A tryptophan lies among the strands and loops of this site on an archaeal proteasome beta subunit, near both hydrophobic and acidic side chains. The binder is a nanobody, and residues are numbered sequentially along each chain. All structures and binding effects here are computed, not measured.

Target: MEDVKKGTTTVAIVCKDAVVLATDRRASMGYLVAHKNVKKVYQIDDYIGATVAGSVGDIQSLIGSLKAEVNLYKMKNGAKMSTRSLATLTSHILHGQRYYPLIAWLVVAGFDDKPVAYSIDPIGGVNEDKAISTGSGSLVAYGVLESMYKDDMGWEEGAFVAIKAIKAAIERDLATGNGITMAVIDKDGYRELSDDEIVGLMNQN

Starting nanobody: QLQLVESGGGLVQAGGSMRLSCAASRNIADFMVGWHRQAPGKQRELVAKIFLYRIHYADSVKGRFTISRDNTKNTVYLQMNSLKVEDTAVYYCAALSQEEMRLYWGQGTQVTVSS

Co-folded model of the target and the binder:
């Protein structure tokens, strides 16, 4: 049976003082655009966000579980869960799922005392990296990331790189489309950018 | 749709070297590929993975093992050097297609390291 998929390109870019998360907005089933405005970036906690790729039902359940675990941790310990700890927990939950096949790619990214991003994929492991892409369009996005990423970028420059990567994937991956959603996480917390802010960033050279 | 066949396992003395191969039935150049191992009574664990030019190793094997690929032969390799008894396990090849959203596994090959 053909599952409904979030046809997807996600990007996470660790900048000097922030991490940028960006995604497309399309969900597809085969060649059909099933939904044009799908949320693929989630705030998990005040300083932690996640991007998602994979089956729609499994992803929503996973995100809900992550939020619940973060809140439980805070109640028990009186302190927030670190980004690394959440990435590890996500890996345990993802690899402990009993329904087959469960294919989900996540990036867990946040700002603890510095910006960090972790990739969690079905092959396994929790991988810290500075530039990450997931989803059906990720190979195209990686081409852009490899050519444009630099250490110590400001968040606006990093956001521009992320936009270029997703736009490239929109051009080549049928399952990627319908615009860009973006969040930035820094010392002041998680914020999602408006469409006007994204357009302003696209107009930079 | 994709078959993965591991080979190259066997018996080796501690301190020795061994190379595992994973032959794919079709082109996997755009797949993320990796090696897992499962020792008796233990959970399967990631050993190494490679995607494009990005490589990851488990801490327990870093510096001793090298993952590589030959896309012209549709083959992934795990070069294992300075082998230890605790490296004894069944080694499995895995391949993940983000485009197909599918994870494939091989049948495994036994590696036994004797002291």
């Amino acid at each position: 049976m053909e599952d409904v998929k979030k046809g997807t390109t996600t990007v996470a870019i660790v900048c000097k003082d922030a991490v940028v998360l960006a995604t497309d907005r399309r969900a597809s089933m085969g060649y059909l655009v099933a939904h044009k405005n799908v949320k693929k970036v989630y705030q998990i906690d005040d300083y932690i966000g996640a991007t998602v790729a994979g089956s729609v039902g499994d992803i929503q359940s996973l995100i809900g579980s992550l939020k619940a675990e973060v809140n439980l941790y805070k109640m028990k310990n009186g302190a927030k869960m670190s980004t690394r700890s959440l990435a590890t927990l996500t890996s345990h939950i993802l690899h402990g799922q009993r329904y087959y096949p469960l294919i989900a790619w996540l990036v867990v990214a946040g700002f603890d005392d510095k910006p960090v991003a972790y990739s969690i994929d079905p092959i396994g492991g929790v991988n810290e990296d500075k530039a990450i892409s997931t989803g059906s369009g990720s190979l195209v996005a990686y081409g852009v990331l490899e050519s444009m990423y630099k250490d110590d970028m400001g968040w606006e420059e990093g956001a521009f790189v992320a936009i270029k990567a997703i736009k490239a994937a929109i051009e080549r991956d049928l399952a990627t489309g319908n615009g860009i959603t973006m969040a930035v996480i820094d010392k002041d917390g998680y914020r999602e950018l408006s469409d006007d802010e994204i357009v302003g960033l696209m107009n930079q050279n | 749709q994709l078959q993965l066949v591991e080979s190259g396992g066997g018996l080796v003395q501690a301190g020795g070297s061994m190379r595992l191969s994973c032959a794919a039935s079709r082109n996997i150049a755009d797949f993320m590929v990796g090696w897992h191992r499962q020792a008796p009574g233990k959970q399967r664990e990631l050993v190494a993975k490679i995607f494009l030019y990005r490589i990851h190793y488990a801490d327990s094997v870093k510096g001793r093992f090298t993952i590589s690929r030959d896309n012209t032969k549709n083959t992934v390799y795990l070069q294992m050097n300075s082998l230890k008894v605790e490296d004894t396990a069944v080694y499995y090849c895995a391949a993940l297609s983000q485009e197909e959203m599918r994870l494939y596994w091989g049948q495994g090959t036994q590696v036994t390291v004797s002291s």

Each design makes substitutions in the parent, the best nanobody so far.

## Design 1: Arg54 and Leu103

Q: Binder Arg54, in CDR2, forms salt bridges with target Asp129 and Glu146, hydrogen-bonds to Ala131's backbone and rests on Tyr142. Binder Leu103, in CDR3, touches target Pro122 and Ile123. What follows from Arg54 to Met with Leu103 to Ser?

A: Predicted affinity is far lower, and no reliable binding mode emerges. Lost charge pairing, lost hydrophobic contact or both could be responsible.

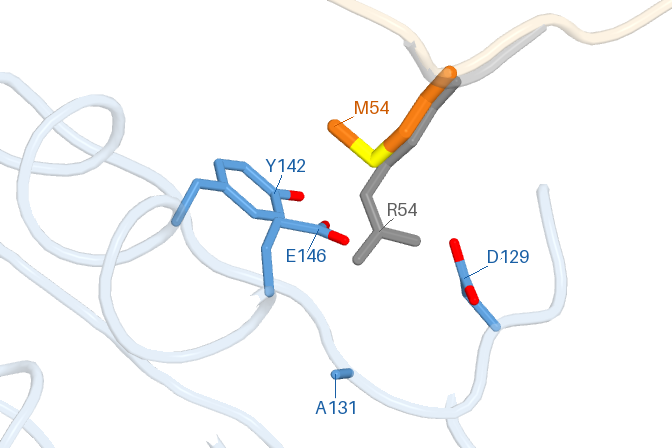
Arg54 (gray) to Met (orange), overlaid on the parent's pose, with target Asp129, Ala131, Tyr142 and Glu146 in blue. Dashes in these pictures mark polar contacts in a single prediction; the discussion ignores those that don't recur across predictions.

## Design 2: Arg54 and Leu103

Q: With the same salt bridges and packing at stake, what about Arg54 to Lys with Leu103 to Glu?

A: This scores far below the parent and cannot be placed with confidence. Lysine keeps the charge but may miss arginine's geometry, while glutamate probably suits a hydrophobic patch poorly.

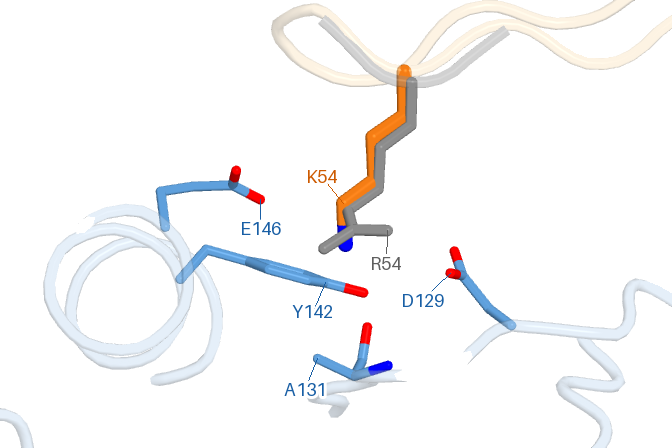
Arg54 to Lys, overlaid on the parent's pose, near target Asp129 and Glu146.

## Design 3: Gln98

Q: Gln98, in CDR3, touches target Trp105 and hydrogen-bonds to Ser138 and Gly135's backbone. How does Gln98 to Pro fare?

A: It comes out far ahead in the prediction and becomes the parent. Proline keeps only the Trp105 contact, and binder Phe51 now reaches that ring too. Stiffening the loop may be worth more than the hydrogen bonds.

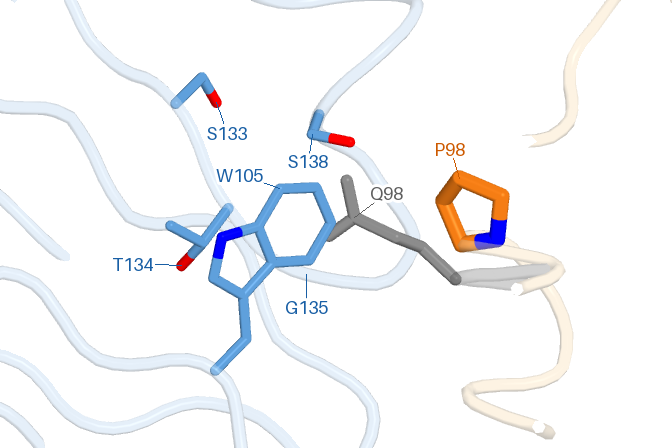
Gln98 to Pro, beside target Trp105, Gly135 and Ser138.

## Design 4: Lys49

Q: Lys49, in CDR2, pairs with target Asp121, lies against Ile123, and hydrogen-bonds to Asn127 and Gly124's backbone. What does Lys49 to Gly do?

A: Predicted affinity is lower. Glycine only grazes Ile123, and binder Leu96 loses target Trp105 and Ile123. The lysine likely anchors this target loop.

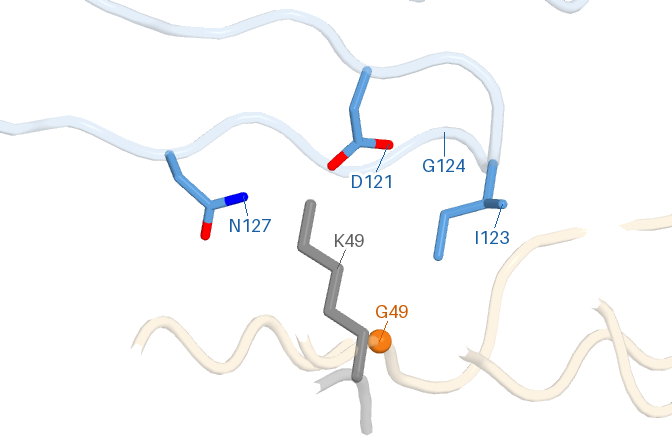
Lys49 to Gly, with target Asp121, Ile123, Gly124 and Asn127.

## Design 5: Lys49 and Pro98

Q: Lys49 bridges to target Asp121, and Pro98 sits on target Trp105. Where do Lys49 to Ser and Pro98 to Glu lead?

A: The design falls far behind in the prediction, without a dependable pose. Serine is probably too short to replace lysine's bonds, and glutamate lacks proline's rigidity.

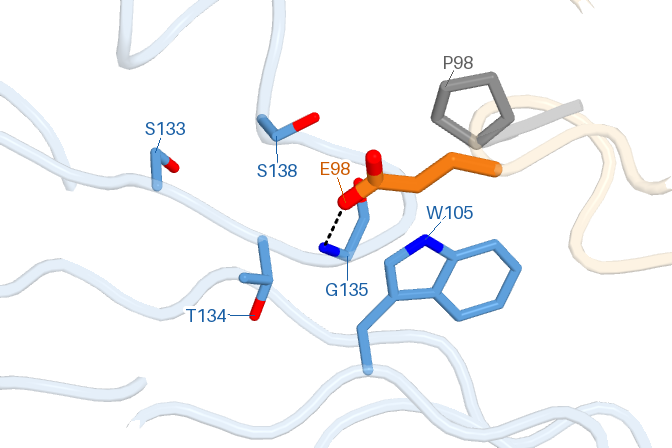
Pro98 to Glu, near target Trp105, Gly135 and Ser138.

## Design 6: His56 and Leu96

Q: His56, in CDR2, hydrogen-bonds to target Asn127. Leu96, in CDR3, meets target Trp105, Pro122 and Ile123. What about His56 to Tyr with Leu96 to Phe?

A: This is a better predicted binder, and both substitutions carry forward. Tyr56 has no lasting target contact, while Phe96 keeps leucine's partners and adds target Ile103. The ring plausibly fills this hydrophobic patch more fully, though the pair leaves the credit unsettled.

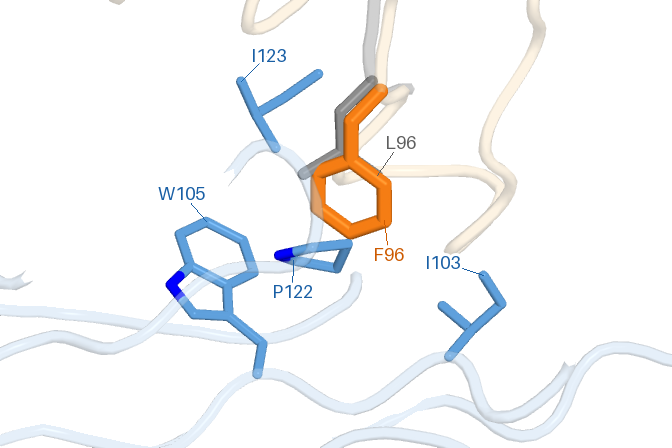
Leu96 to Phe, among target Ile103, Trp105, Pro122 and Ile123.

## Design 7: Asp30 and Pro98

Q: Asp30, in CDR1, touches target Leu139, and Pro98 touches target Trp105. How do Asp30 to Tyr and Pro98 to Leu compare?

A: They score below the parent. Both contacts persist, and Leu98 also reaches Leu139, so contacts do not explain the drop. Losing proline's constraint might.

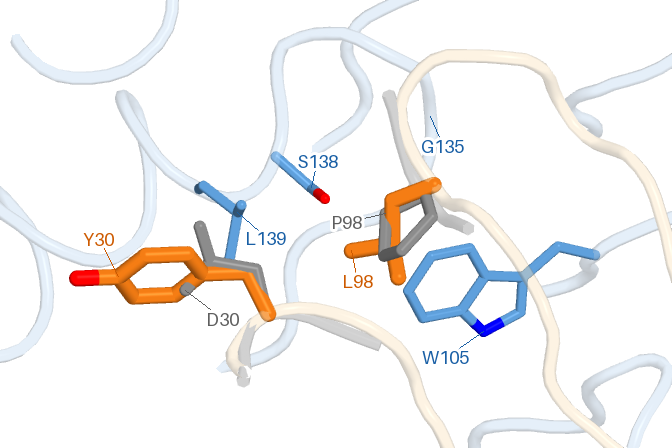
Pro98 to Leu and Asp30 to Tyr, with target Trp105 and Leu139.

## Design 8: Asp30 and Pro98

Q: Starting from those same contacts with target Leu139 and Trp105, what comes of Asp30 to Trp with Pro98 to Trp?

A: Predicted affinity is much lower. Trp30 stays on Leu139, and Trp98 spreads over target Ala53, Gly54, Trp105, Gly135 and Ser136. However, binder Phe96 and Met101 lose Trp105, suggesting that the added bulk displaces useful packing.

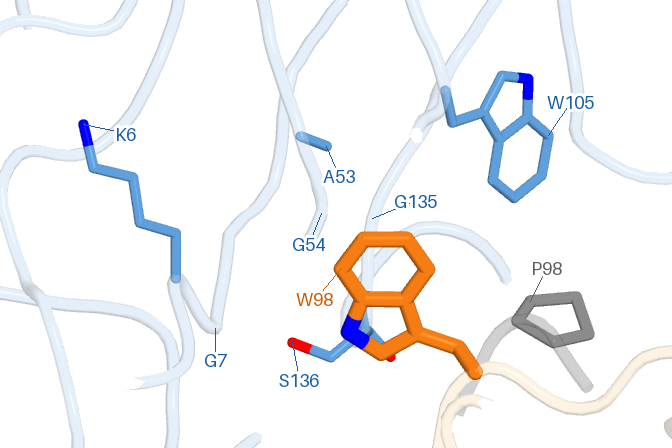
Pro98 to Trp, with target Ala53, Gly54, Trp105, Gly135 and Ser136.

## Design 9: Met32 and Ala94

Q: Met32, in CDR1, lies against target Trp105, Asp121 and Ile123, while binder Ala94 just brushes Ile123. What happens with Met32 to Arg and Ala94 to Ile?

A: The result is a poorer predicted binder. Arg32 gains a salt bridge to Asp121 but leaves Ile123, which Ile94 still only brushes. Binder Phe51 also loses target Trp105. The new charge pair may not repay the lost packing.

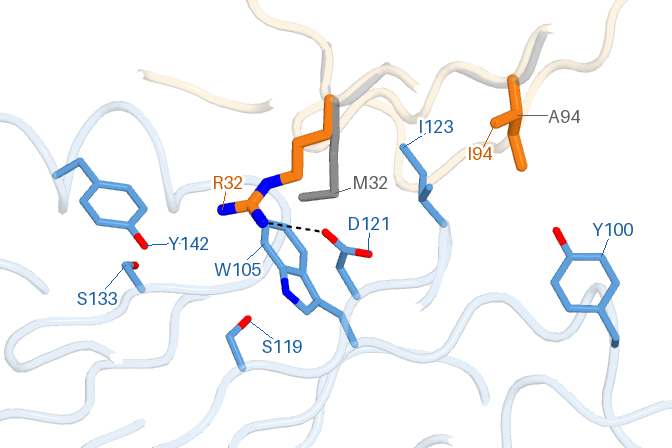
Met32 to Arg and Ala94 to Ile, near target Trp105, Asp121 and Ile123.

## Design 10: Phe51 and Phe96

Q: Phe51, in CDR2, contacts target Trp105 and Leu139. Phe96 covers target Ile103, Trp105, Pro122 and Ile123. What of Phe51 to Met with Phe96 to Met?

A: It comes out behind in the prediction. Met51 trades Leu139 for target Tyr142, and Met96 loses Ile103. Flexible chains may fit this surface less snugly than rings.

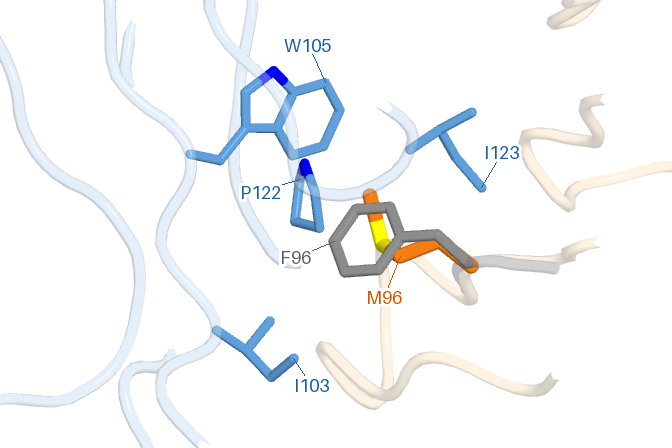
Phe96 to Met, with target Ile103, Trp105, Pro122 and Ile123.

## Design 11: Phe51

Q: Given that ring's contacts with target Trp105 and Leu139, what does Phe51 to Glu do alone?

A: Predicted affinity drops. Glutamate hydrogen-bonds to target Asn127 but gives up the packing and sits near target Asp121, where like charges probably repel.

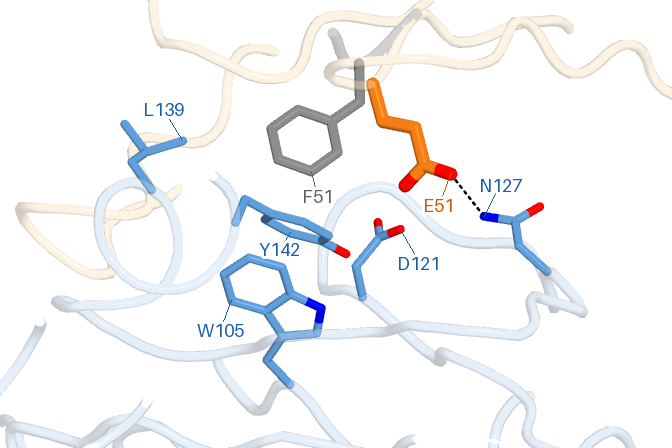
Phe51 to Glu, near target Trp105, Asp121, Asn127 and Leu139.

## Design 12: Phe96

Q: Phe96 occupies the patch around target Trp105 and Ile123. How does Phe96 to Gln turn out?

A: It scores far below the parent, and its placement is uncertain. A polar amide is presumably a poor match for these hydrophobic neighbours.

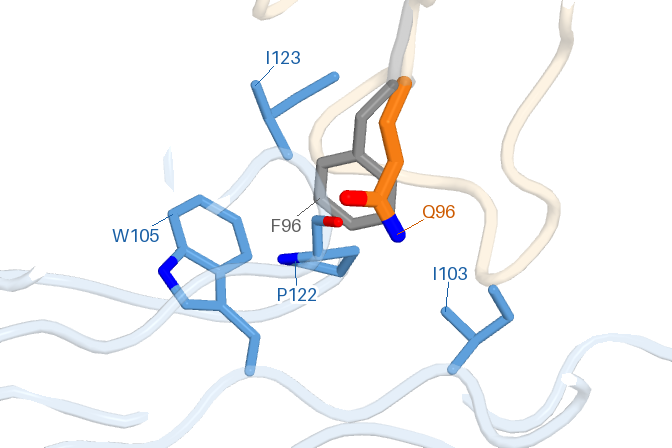
Phe96 to Gln, overlaid on the parent's pose, near target Trp105 and Ile123.

## Design 13: Met32 and Lys49

Q: Met32 touches target Trp105, Asp121 and Ile123, and Lys49 bonds with target Asp121 and Gly124. What about Met32 to Leu with Lys49 to His?

A: This is a much poorer predicted binder. Leu32 loses Trp105. His49 touches Ile123 and hydrogen-bonds to target Asn127, but lacks the salt bridge and backbone bond. Either substitution could contribute.

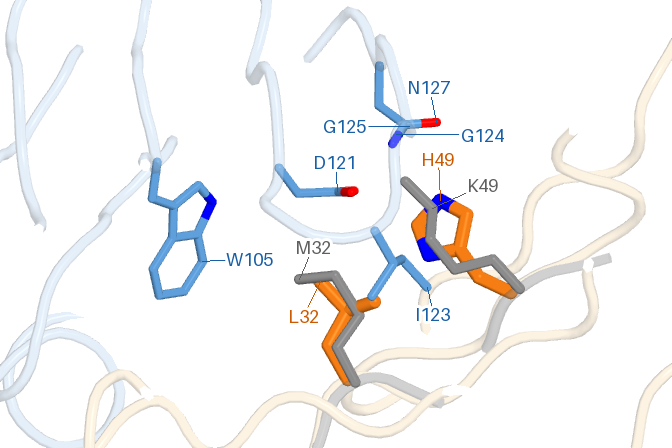
Lys49 to His and Met32 to Leu, with target Trp105, Asp121 and Asn127.

## Design 14: Phe31 and Met32

Q: Phe31, in CDR1, has no consistent target contact, while Met32 meets target Trp105, Asp121 and Ile123. What follows from Phe31 to Tyr with Met32 to Ile?

A: Predicted affinity is higher, making this the parent. Contacts at both positions are unchanged, though binder Arg54 regains its bond to target Ala131's backbone. Branched isoleucine may pack more rigidly, or tyrosine may steady the loop; the contacts cannot say.

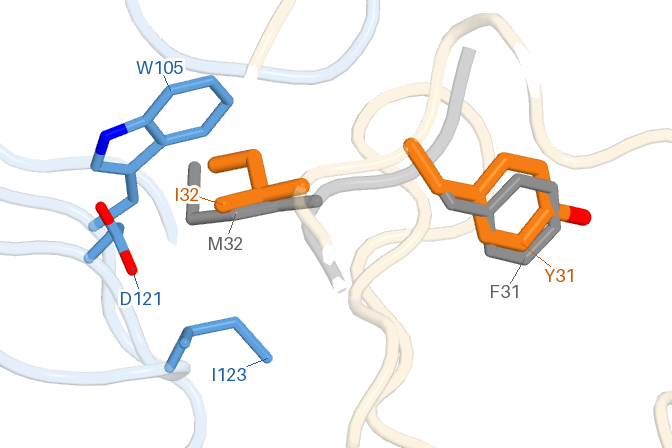
Met32 to Ile and Phe31 to Tyr, with target Trp105, Asp121 and Ile123.

## Design 15: Phe96

Q: Phe96 now rests on target Trp105, Pro122 and Ile123. What does Phe96 to Leu, the starting residue, do?

A: It scores below the parent. Leucine keeps Pro122 and Ile123 but misses Trp105, supporting the idea that the larger ring itself helps.

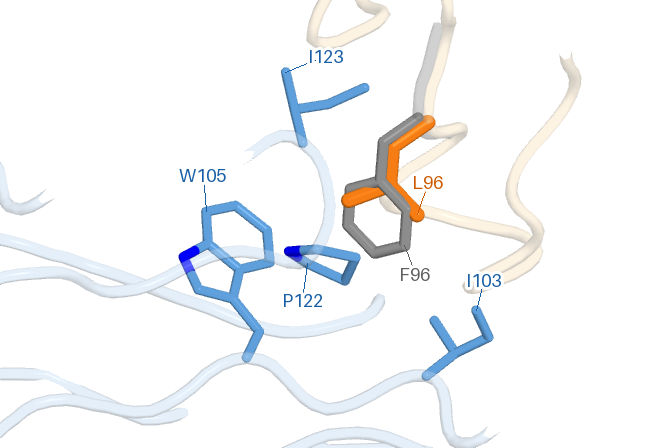
Phe96 to Leu, with target Ile103, Trp105, Pro122 and Ile123.

## Design 16: Lys49 and Glu99

Q: Lys49 bonds with target Asp121, Gly124 and Asn127. Glu99, in CDR3, leans on target Leu139. How do Lys49 to Met and Glu99 to Tyr fare?

A: They come out far behind in the prediction, with no trustworthy pose. Methionine has similar length but no charged tip, a likely cause, although the tyrosine may share the blame.

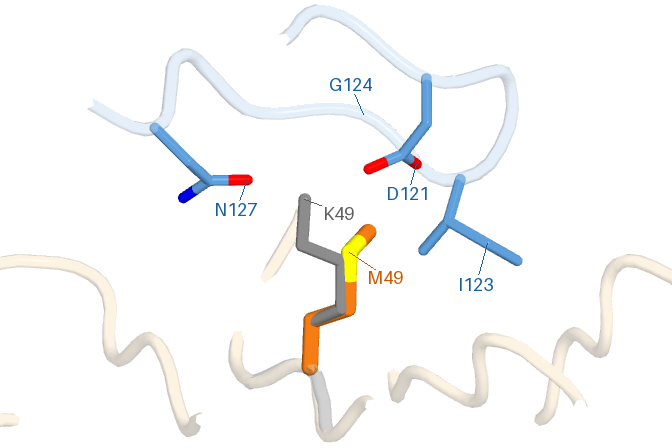
Lys49 to Met, overlaid on the parent's pose, near target Asp121, Gly124 and Asn127.

## What this target wants

Design 14 is the best overall, a far better predicted binder than the start. It carries Phe31 to Tyr, Met32 to Ile, His56 to Tyr, Leu96 to Phe and Gln98 to Pro.

Final nanobody: QLQLVESGGGLVQAGGSMRLSCAASRNIADYIVGWHRQAPGKQRELVAKIFLYRIYYADSVKGRFTISRDNTKNTVYLQMNSLKVEDTAVYYCAAFSPEEMRLYWGQGTQVTVSS

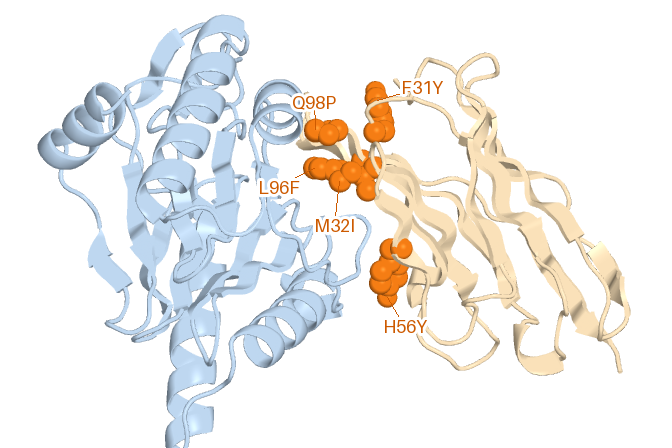
The final complex, with target pale blue, binder pale orange and substituted side chains as orange spheres.

The predictions favor hydrophobic packing around target Trp105 and Ile123, supplied by binder phenylalanines at 51 and 96, proline at 98 and isoleucine at 32, the last tested only alongside Tyr31. They also favor keeping positive charge opposite the target's acids: Lys49 against Asp121 and, less certainly because it never changes alone, Arg54 against Asp129 and Glu146. Binder Leu103, on target Ile123, carries the same caveat.

They disfavor replacing Lys49, an acid at 51, and a polar or smaller side chain at 96. Designs that exchange Pro98 for something bulkier, always alongside another substitution, also fall behind, even when the new residue touches more of the target.